The binding site on this DUF7689 domain-containing protein, from an Acidobacteriota bacterium, poses an awkward chemical problem. Built mostly from loops, it mixes tryptophans, tyrosines and prolines with charged side chains, so a binder has to cover greasy surfaces without stranding the polar groups between them.

The target sequence: MPNDLRAWFPKLDAQNHRITSDETPRYNCVAWAANDSSRWWDHAPGYYWPDGLPRDESVDAYVGLFRRLGFELCDNPEHEPGFEKIAVYGKAGKFSHVARLLESGNWTSKLGTLEDIEHDDLDSLTEDVDNSYGQPLVFLRRAKAQP

The starting design, a helical minibinder of 66 residues: SFREREERRFAGLDLTFLERDRLEVLLWIYAEDARENPDRDPAELRRRFEEAVRELLAQFARDRAQ

All structures and binding effects here are inferred by computation, not observed. Each candidate mutates the incumbent, the best design so far, and is compared with it.

## Candidate 1: Phe17, Trp28 and Asp63

Phe17 goes to Ile, Trp28 to Met and Asp63 to Trp. On the target, Phe17 nestles among Trp8, Phe9, Leu114 and Tyr133, Trp28 covers Pro25 and Arg26, and Asp63 lies near Glu57 and Lys94.

The resulting binder is predicted to grip about as firmly, so the incumbent stays. Ile17 keeps only Trp8 and Phe9, Met28 retains its partners, and Trp63 hydrogen-bonds to Glu57. Losses and gains may cancel.

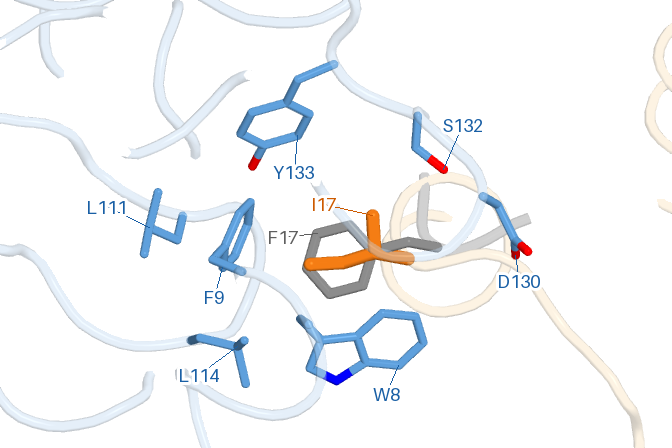
Phe17 to Ile near target Trp8, Phe9, Leu114 and Tyr133, with the old side chain gray, the new one orange and target residues blue. Throughout, dashed lines are the polar contacts of just the one model drawn; the text counts only contacts that most of the models share.

## Candidate 2: Arg22 and Arg64

Arg22 goes to Trp and Arg64 to Asp. Arg22 forms a salt bridge with target Asp42 and a backbone hydrogen bond with target Tyr47, while Arg64 just grazes target Lys94.

The prediction flags a large affinity loss, with no reliable bound structure. Tryptophan cannot replace the salt bridge, a plausible cause, though the mutations are not tested separately.

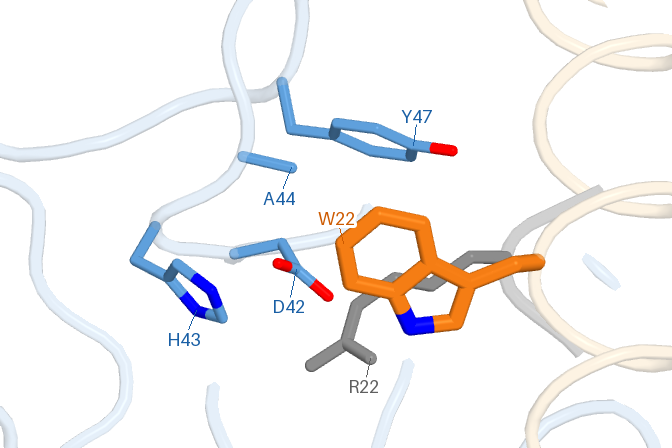
Arg22 to Trp beside target Asp42 and Tyr47.

## Candidate 3: Arg20 and Gln66

Arg20, which brushes target Trp8, goes to Tyr. Gln66, which makes a backbone hydrogen bond with target Lys94, goes to Ile.

In the model this is a probable wash, and neither mutation is kept. Tyr20 meets target Met1, Pro2 and Trp8, while Ile66 loses its hold. Both positions may be too peripheral to matter much.

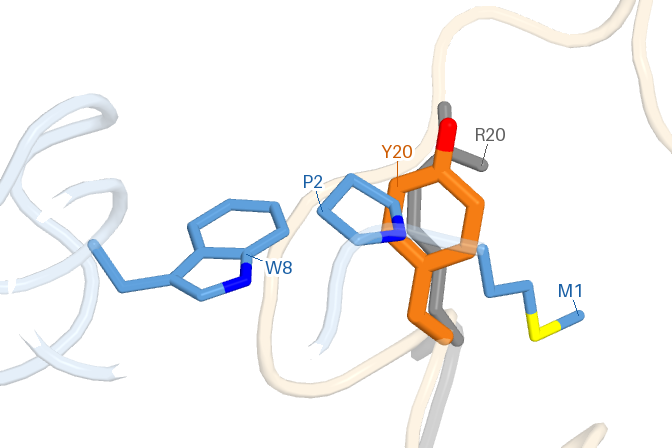
Arg20 to Tyr beside target Met1, Pro2 and Trp8.

## Candidate 4: Arg20 and Arg22

Arg20, at the edge of target Trp8, goes to Lys. Arg22, the partner of target Asp42, goes to Glu.

The model reports severely impaired binding and cannot place the binder with confidence. The charge reversal is the likelier culprit: Lys20 is a conservative swap, whereas Glu22 would face another carboxylate.

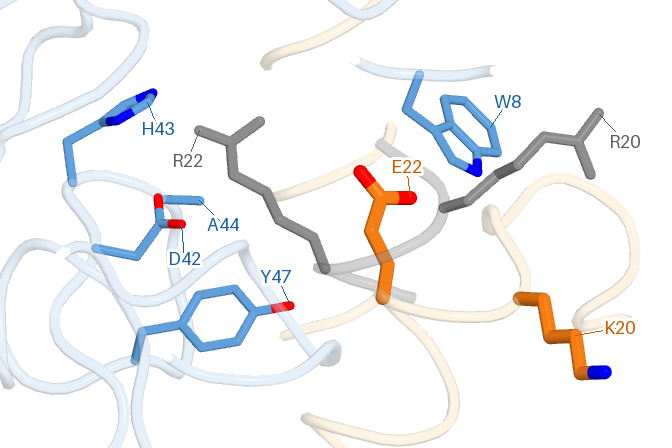
Arg22 to Glu and Arg20 to Lys, with target Trp8, Asp42 and Tyr47.

## Candidate 5: Gln66

Gln66, the terminal residue with the backbone hydrogen bond to target Lys94, goes to Phe.

The predicted grip is much the same, and Gln66 stays. Phe66 only skims Lys94, suggesting that the bond at this chain end is worth little.

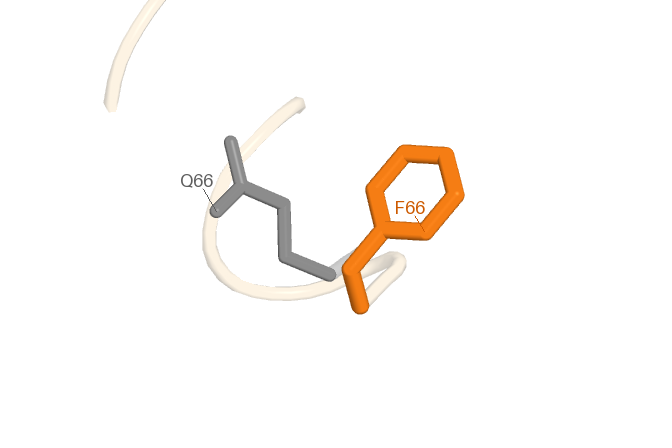
Gln66 to Phe, with the old binder laid onto the new pose and no target residue close enough to draw.

## Candidate 6: Thr16, Leu26 and Asp63

Thr16 goes to Tyr, Leu26 to Pro and Asp63 to Tyr. On the target, Thr16 lightly touches Asp130 and Ser132, Leu26 brushes Tyr47, and Asp63 adjoins Glu57 and Lys94.

A steep affinity loss is predicted, and no trustworthy pose emerges. The blame cannot be isolated, but proline lacks the backbone NH that a helix needs, and here it lands in helix 2, the main binding helix.

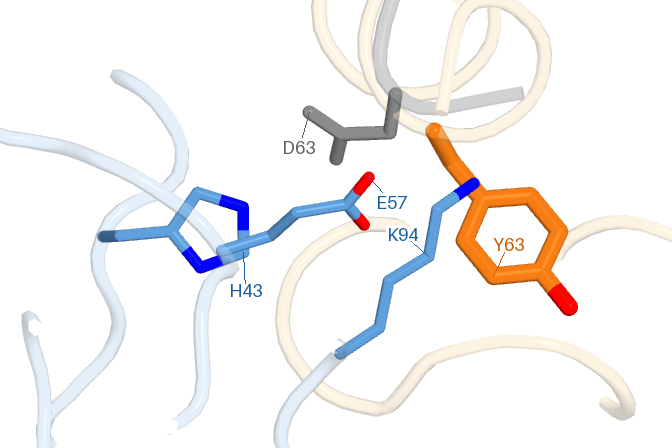
Asp63 to Tyr, with the variant laid onto the earlier design's pose near target His43, Glu57 and Lys94.

## Candidate 7: Ile29

Ile29, which rests against target Tyr47 from helix 2, goes to Leu.

The model sees a probable improvement, and this becomes the incumbent. Leu29 touches the same tyrosine, so the contacts alone do not explain the gain. Leucine suits helices better and may fit the ring more comfortably.

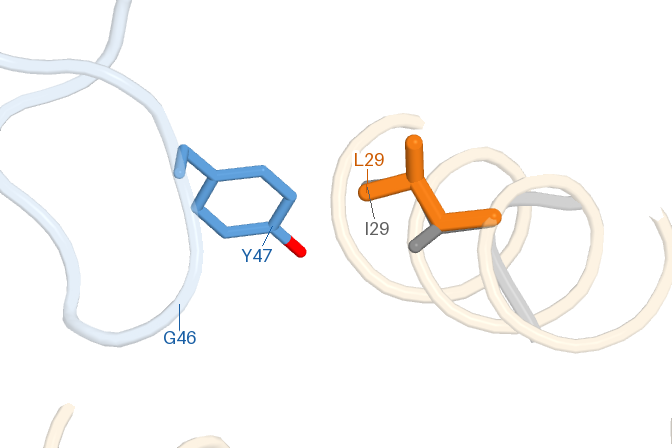
Ile29 to Leu beside target Gly46 and Tyr47.

## Candidate 8: Thr16

Thr16, a loop residue now in slight contact with target Asn131, goes to Lys.

Computed binding is impaired, so Thr16 stays. Lys16 grazes target Trp8 and Asn131, which offers no clear explanation. Threonine may be better at shaping the entry into helix 2.

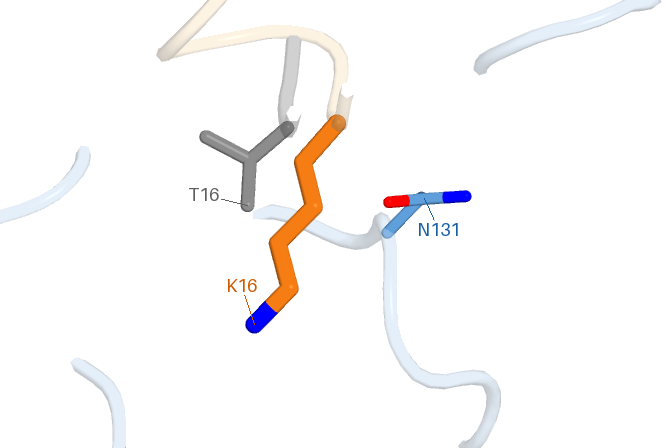
Thr16 to Lys near target Asn131.

## Candidate 9: Val25, Leu29 and Gln59

Val25 goes to Ala, Leu29 to Met and Gln59 to His. On the target, Val25 touches Pro25, Trp40 and Tyr47, Leu29 meets Tyr47, and Gln59 lies against Pro45.

This binder is predicted to grip more firmly, and all three mutations carry forward. Ala25 keeps only Trp40, and Met29 stays on Tyr47. His59 spans target Ala44 and Pro45 and hydrogen-bonds to target His43. The new bond may help, as may a smaller residue at position 25, but the credit is shared.

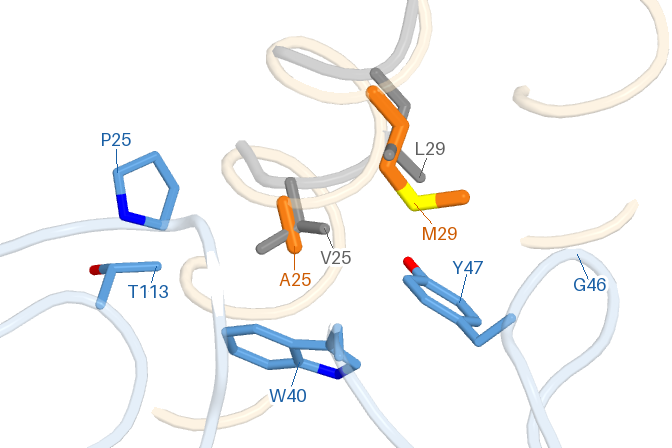
Val25 to Ala and Leu29 to Met among target Pro25, Trp40 and Tyr47.

## Candidate 10: Arg20, Ala25 and Trp28

Arg20 goes to Trp, Ala25 to Phe and Trp28 to Asp. Their current target partners are, respectively, Met1 and Trp8, Trp40, and Pro25 and Arg26.

The prediction flags a large drop in affinity. Trp20 keeps its partners, Phe25 adds target Pro25 and Tyr47, and Asp28 loses target Arg26. Further along, Phe17, Leu18 and Asp21 shed contacts with target Asp130, Ser132 and Thr113. Perhaps the bulky Phe25 props the helix away from the surface.

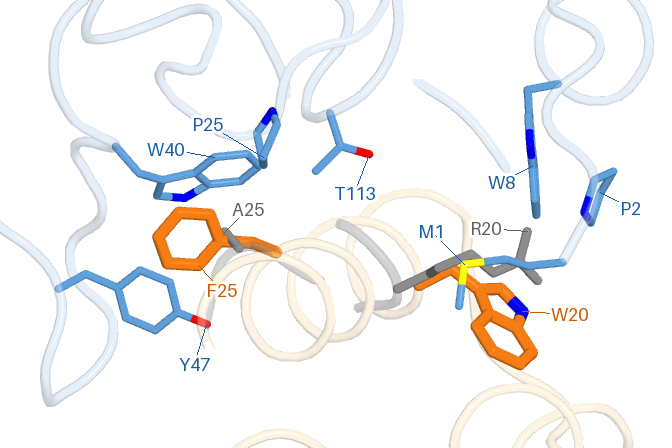
Ala25 to Phe and Arg20 to Trp, with target Met1, Trp8, Pro25, Trp40 and Tyr47.

## Candidate 11: Glu55

Glu55, which leans on target Pro45 from helix 3, goes to Lys.

This is a probable improvement in the model, and Lys55 is adopted. It touches Pro45 only faintly, so direct contact does not account for the result. Positive charge may suit a site that includes target Asp42 and Glu57.

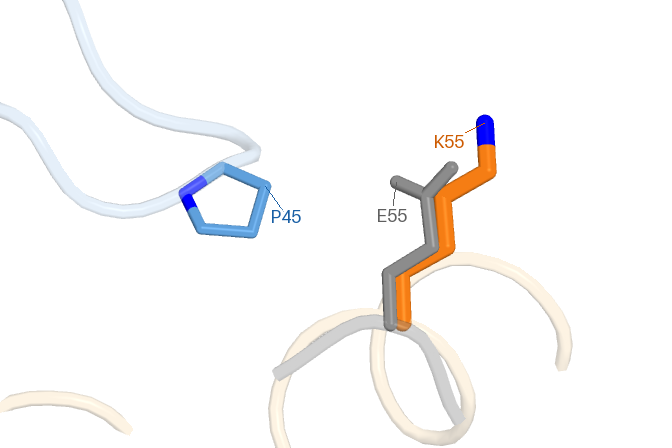
Glu55 to Lys beside target Pro45.

## Candidate 12: Leu26

Leu26, now settled against target Tyr47, goes to Ile.

Modelled binding weakens, and Leu26 remains. Ile26 keeps Tyr47 and even adds target Gly46. As at position 29, branching close to the backbone may sit poorly in this helix.

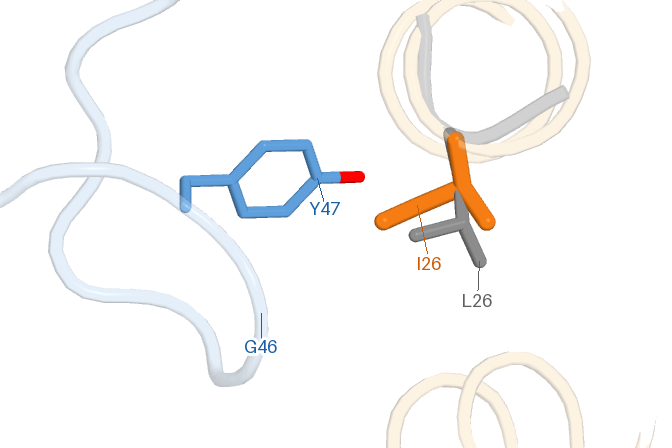
Leu26 to Ile beside target Gly46 and Tyr47.

## Candidate 13: Trp28 and Asp63

Trp28, lying over target Pro25 and Arg26, goes to His. Asp63, close to the like-charged target Glu57, goes to Ser.

The pair yields a firmer predicted grip and becomes the incumbent. His28 keeps both partners, while Ser63 hydrogen-bonds to Glu57 and makes a backbone hydrogen bond with target Lys94. Relief of charge repulsion is an appealing explanation, though His28 may contribute too.

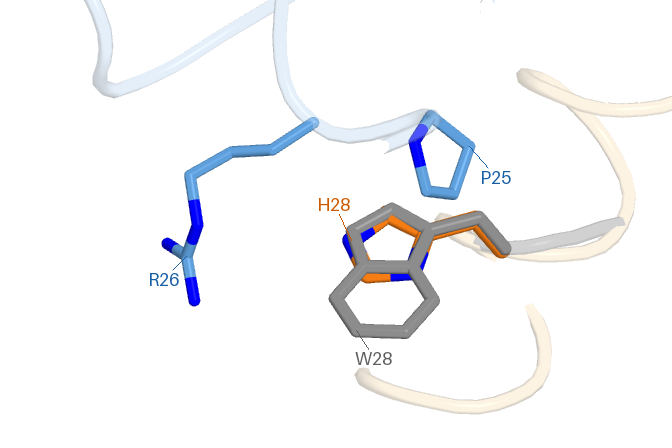
Trp28 to His beside target Pro25 and Arg26.

## Candidate 14: Arg20

Arg20, once more just brushing target Trp8, goes to Leu.

Predicted affinity is essentially unchanged, and Arg20 stays. Leu20 makes the same glancing contact, so the charge here appears to matter little.

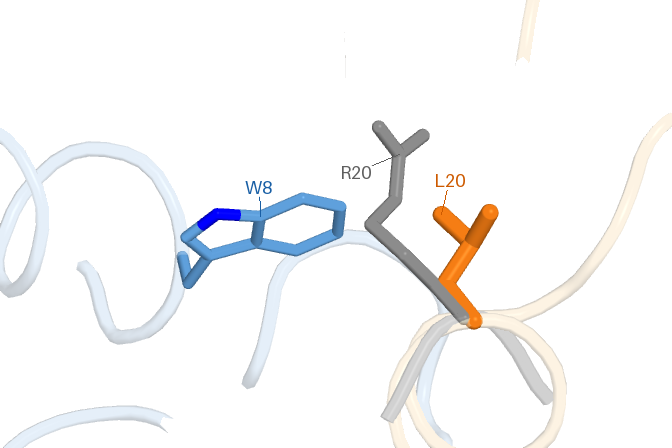
Arg20 to Leu near target Trp8.

## Candidate 15: Leu56 and His59

Leu56 goes to Phe and His59 to Thr. Leu56 touches target Tyr47, while His59 bonds to target His43 and covers Ala44 and Pro45.

The model indicates probable impairment, and both are dropped. Neither new residue holds a lasting contact, and Ser63 loses its bonds to target Glu57 and Lys94. Helix 3 seems to come loose, whether from Phe56's bulk, Thr59's short reach or both.

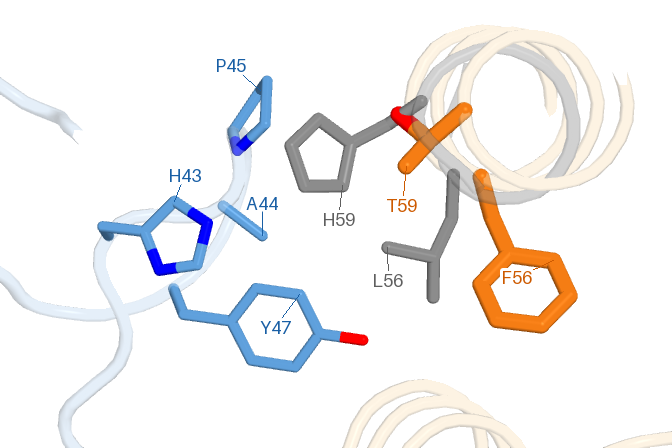
His59 to Thr and Leu56 to Phe along target His43, Ala44, Pro45 and Tyr47.

## Candidate 16: Asp21, Glu24 and Arg54

Asp21 goes to Ser, Glu24 to Leu and Arg54 to Gln. Both acids hydrogen-bond to target Thr113, and Asp21 also touches target Trp40 and Gly112. Arg54 has no regular partner.

Computed binding improves, and all three are kept. The bonds to Thr113 vanish: Ser21 retains Trp40 and Gly112, Leu24 skims target Pro25 and Thr113, and Gln54 stays clear. Phe17, however, gains target Leu111 and Gly112. The acids may have cost more to strip of water than their bonds repaid, though no mutation is isolated.

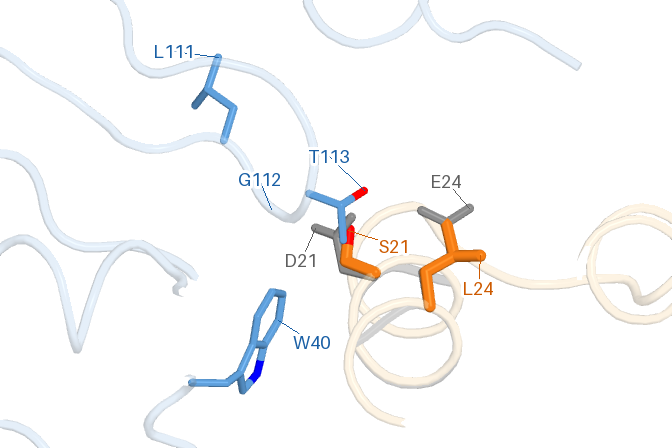
Asp21 to Ser and Glu24 to Leu near target Trp40, Leu111, Gly112 and Thr113.

## Candidate 17: Leu26

Leu26, still against target Tyr47, goes to Tyr.

The predicted grip is about equal, so Leu26 stays. Tyr26 meets the same residue, suggesting that there is room for a ring but no reward for one.

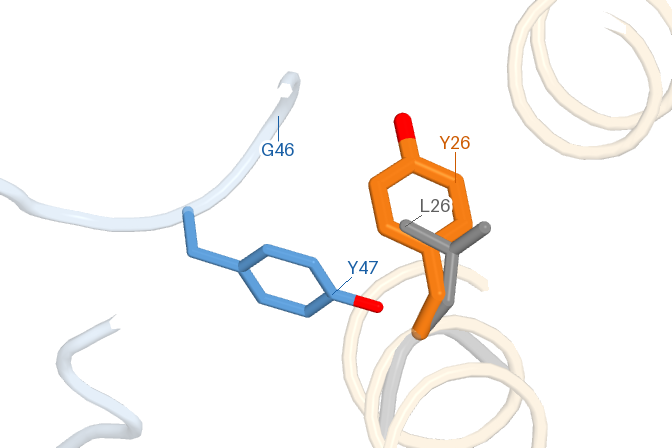
Leu26 to Tyr beside target Gly46 and Tyr47.

## What this target wants

The best design is candidate 16, predicted to bind far better than the start, with a confidently modelled interface. It carries Ser21, Leu24, Ala25, His28, Met29, Gln54, Lys55, His59 and Ser63.

Its sequence: SFREREERRFAGLDLTFLERSRLLALLHMYAEDARENPDRDPAELRRRFEEAVQKLLAHFARSRAQ

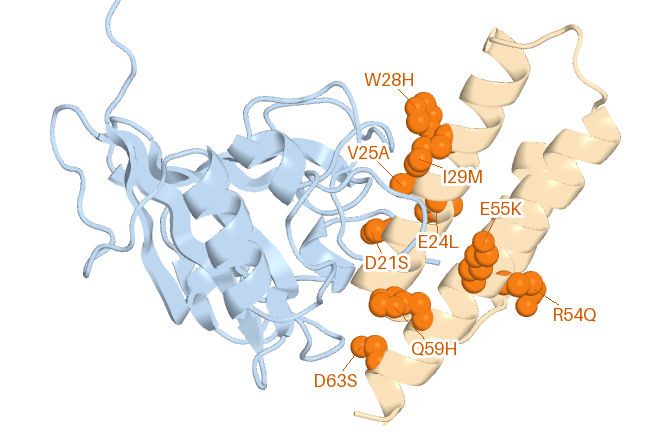
The final complex, with the target pale blue, the binder pale orange and side chains that differ from the start as orange spheres.

On helix 2, the predictions favor keeping Arg22 paired with target Asp42, since both candidates that replace it fare far worse. Hydrophobic Phe17 and Leu18 cover the patch around target Trp8, Phe9 and Tyr133, although Ile17 is tolerated alongside other mutations. Small residues at binder positions 21 and 25 appear to suit target Trp40. Target Tyr47 is best met by Leu or Tyr at position 26, Leu or Met at 29, and Leu at 56.

On helix 3, the predictions favor Lys55, His59 reaching target His43, and a neutral hydrogen-bond donor such as Ser63 opposite target Glu57. Binder positions 20 and 66 look permissive.

The things to avoid are Ile at 26 or 29 and Lys at 16. Less certainly, because the evidence comes from combined mutations, the predictions also disfavor bulk at 25, proline in helix 2, and acids facing target Asp42, Glu57 or Thr113.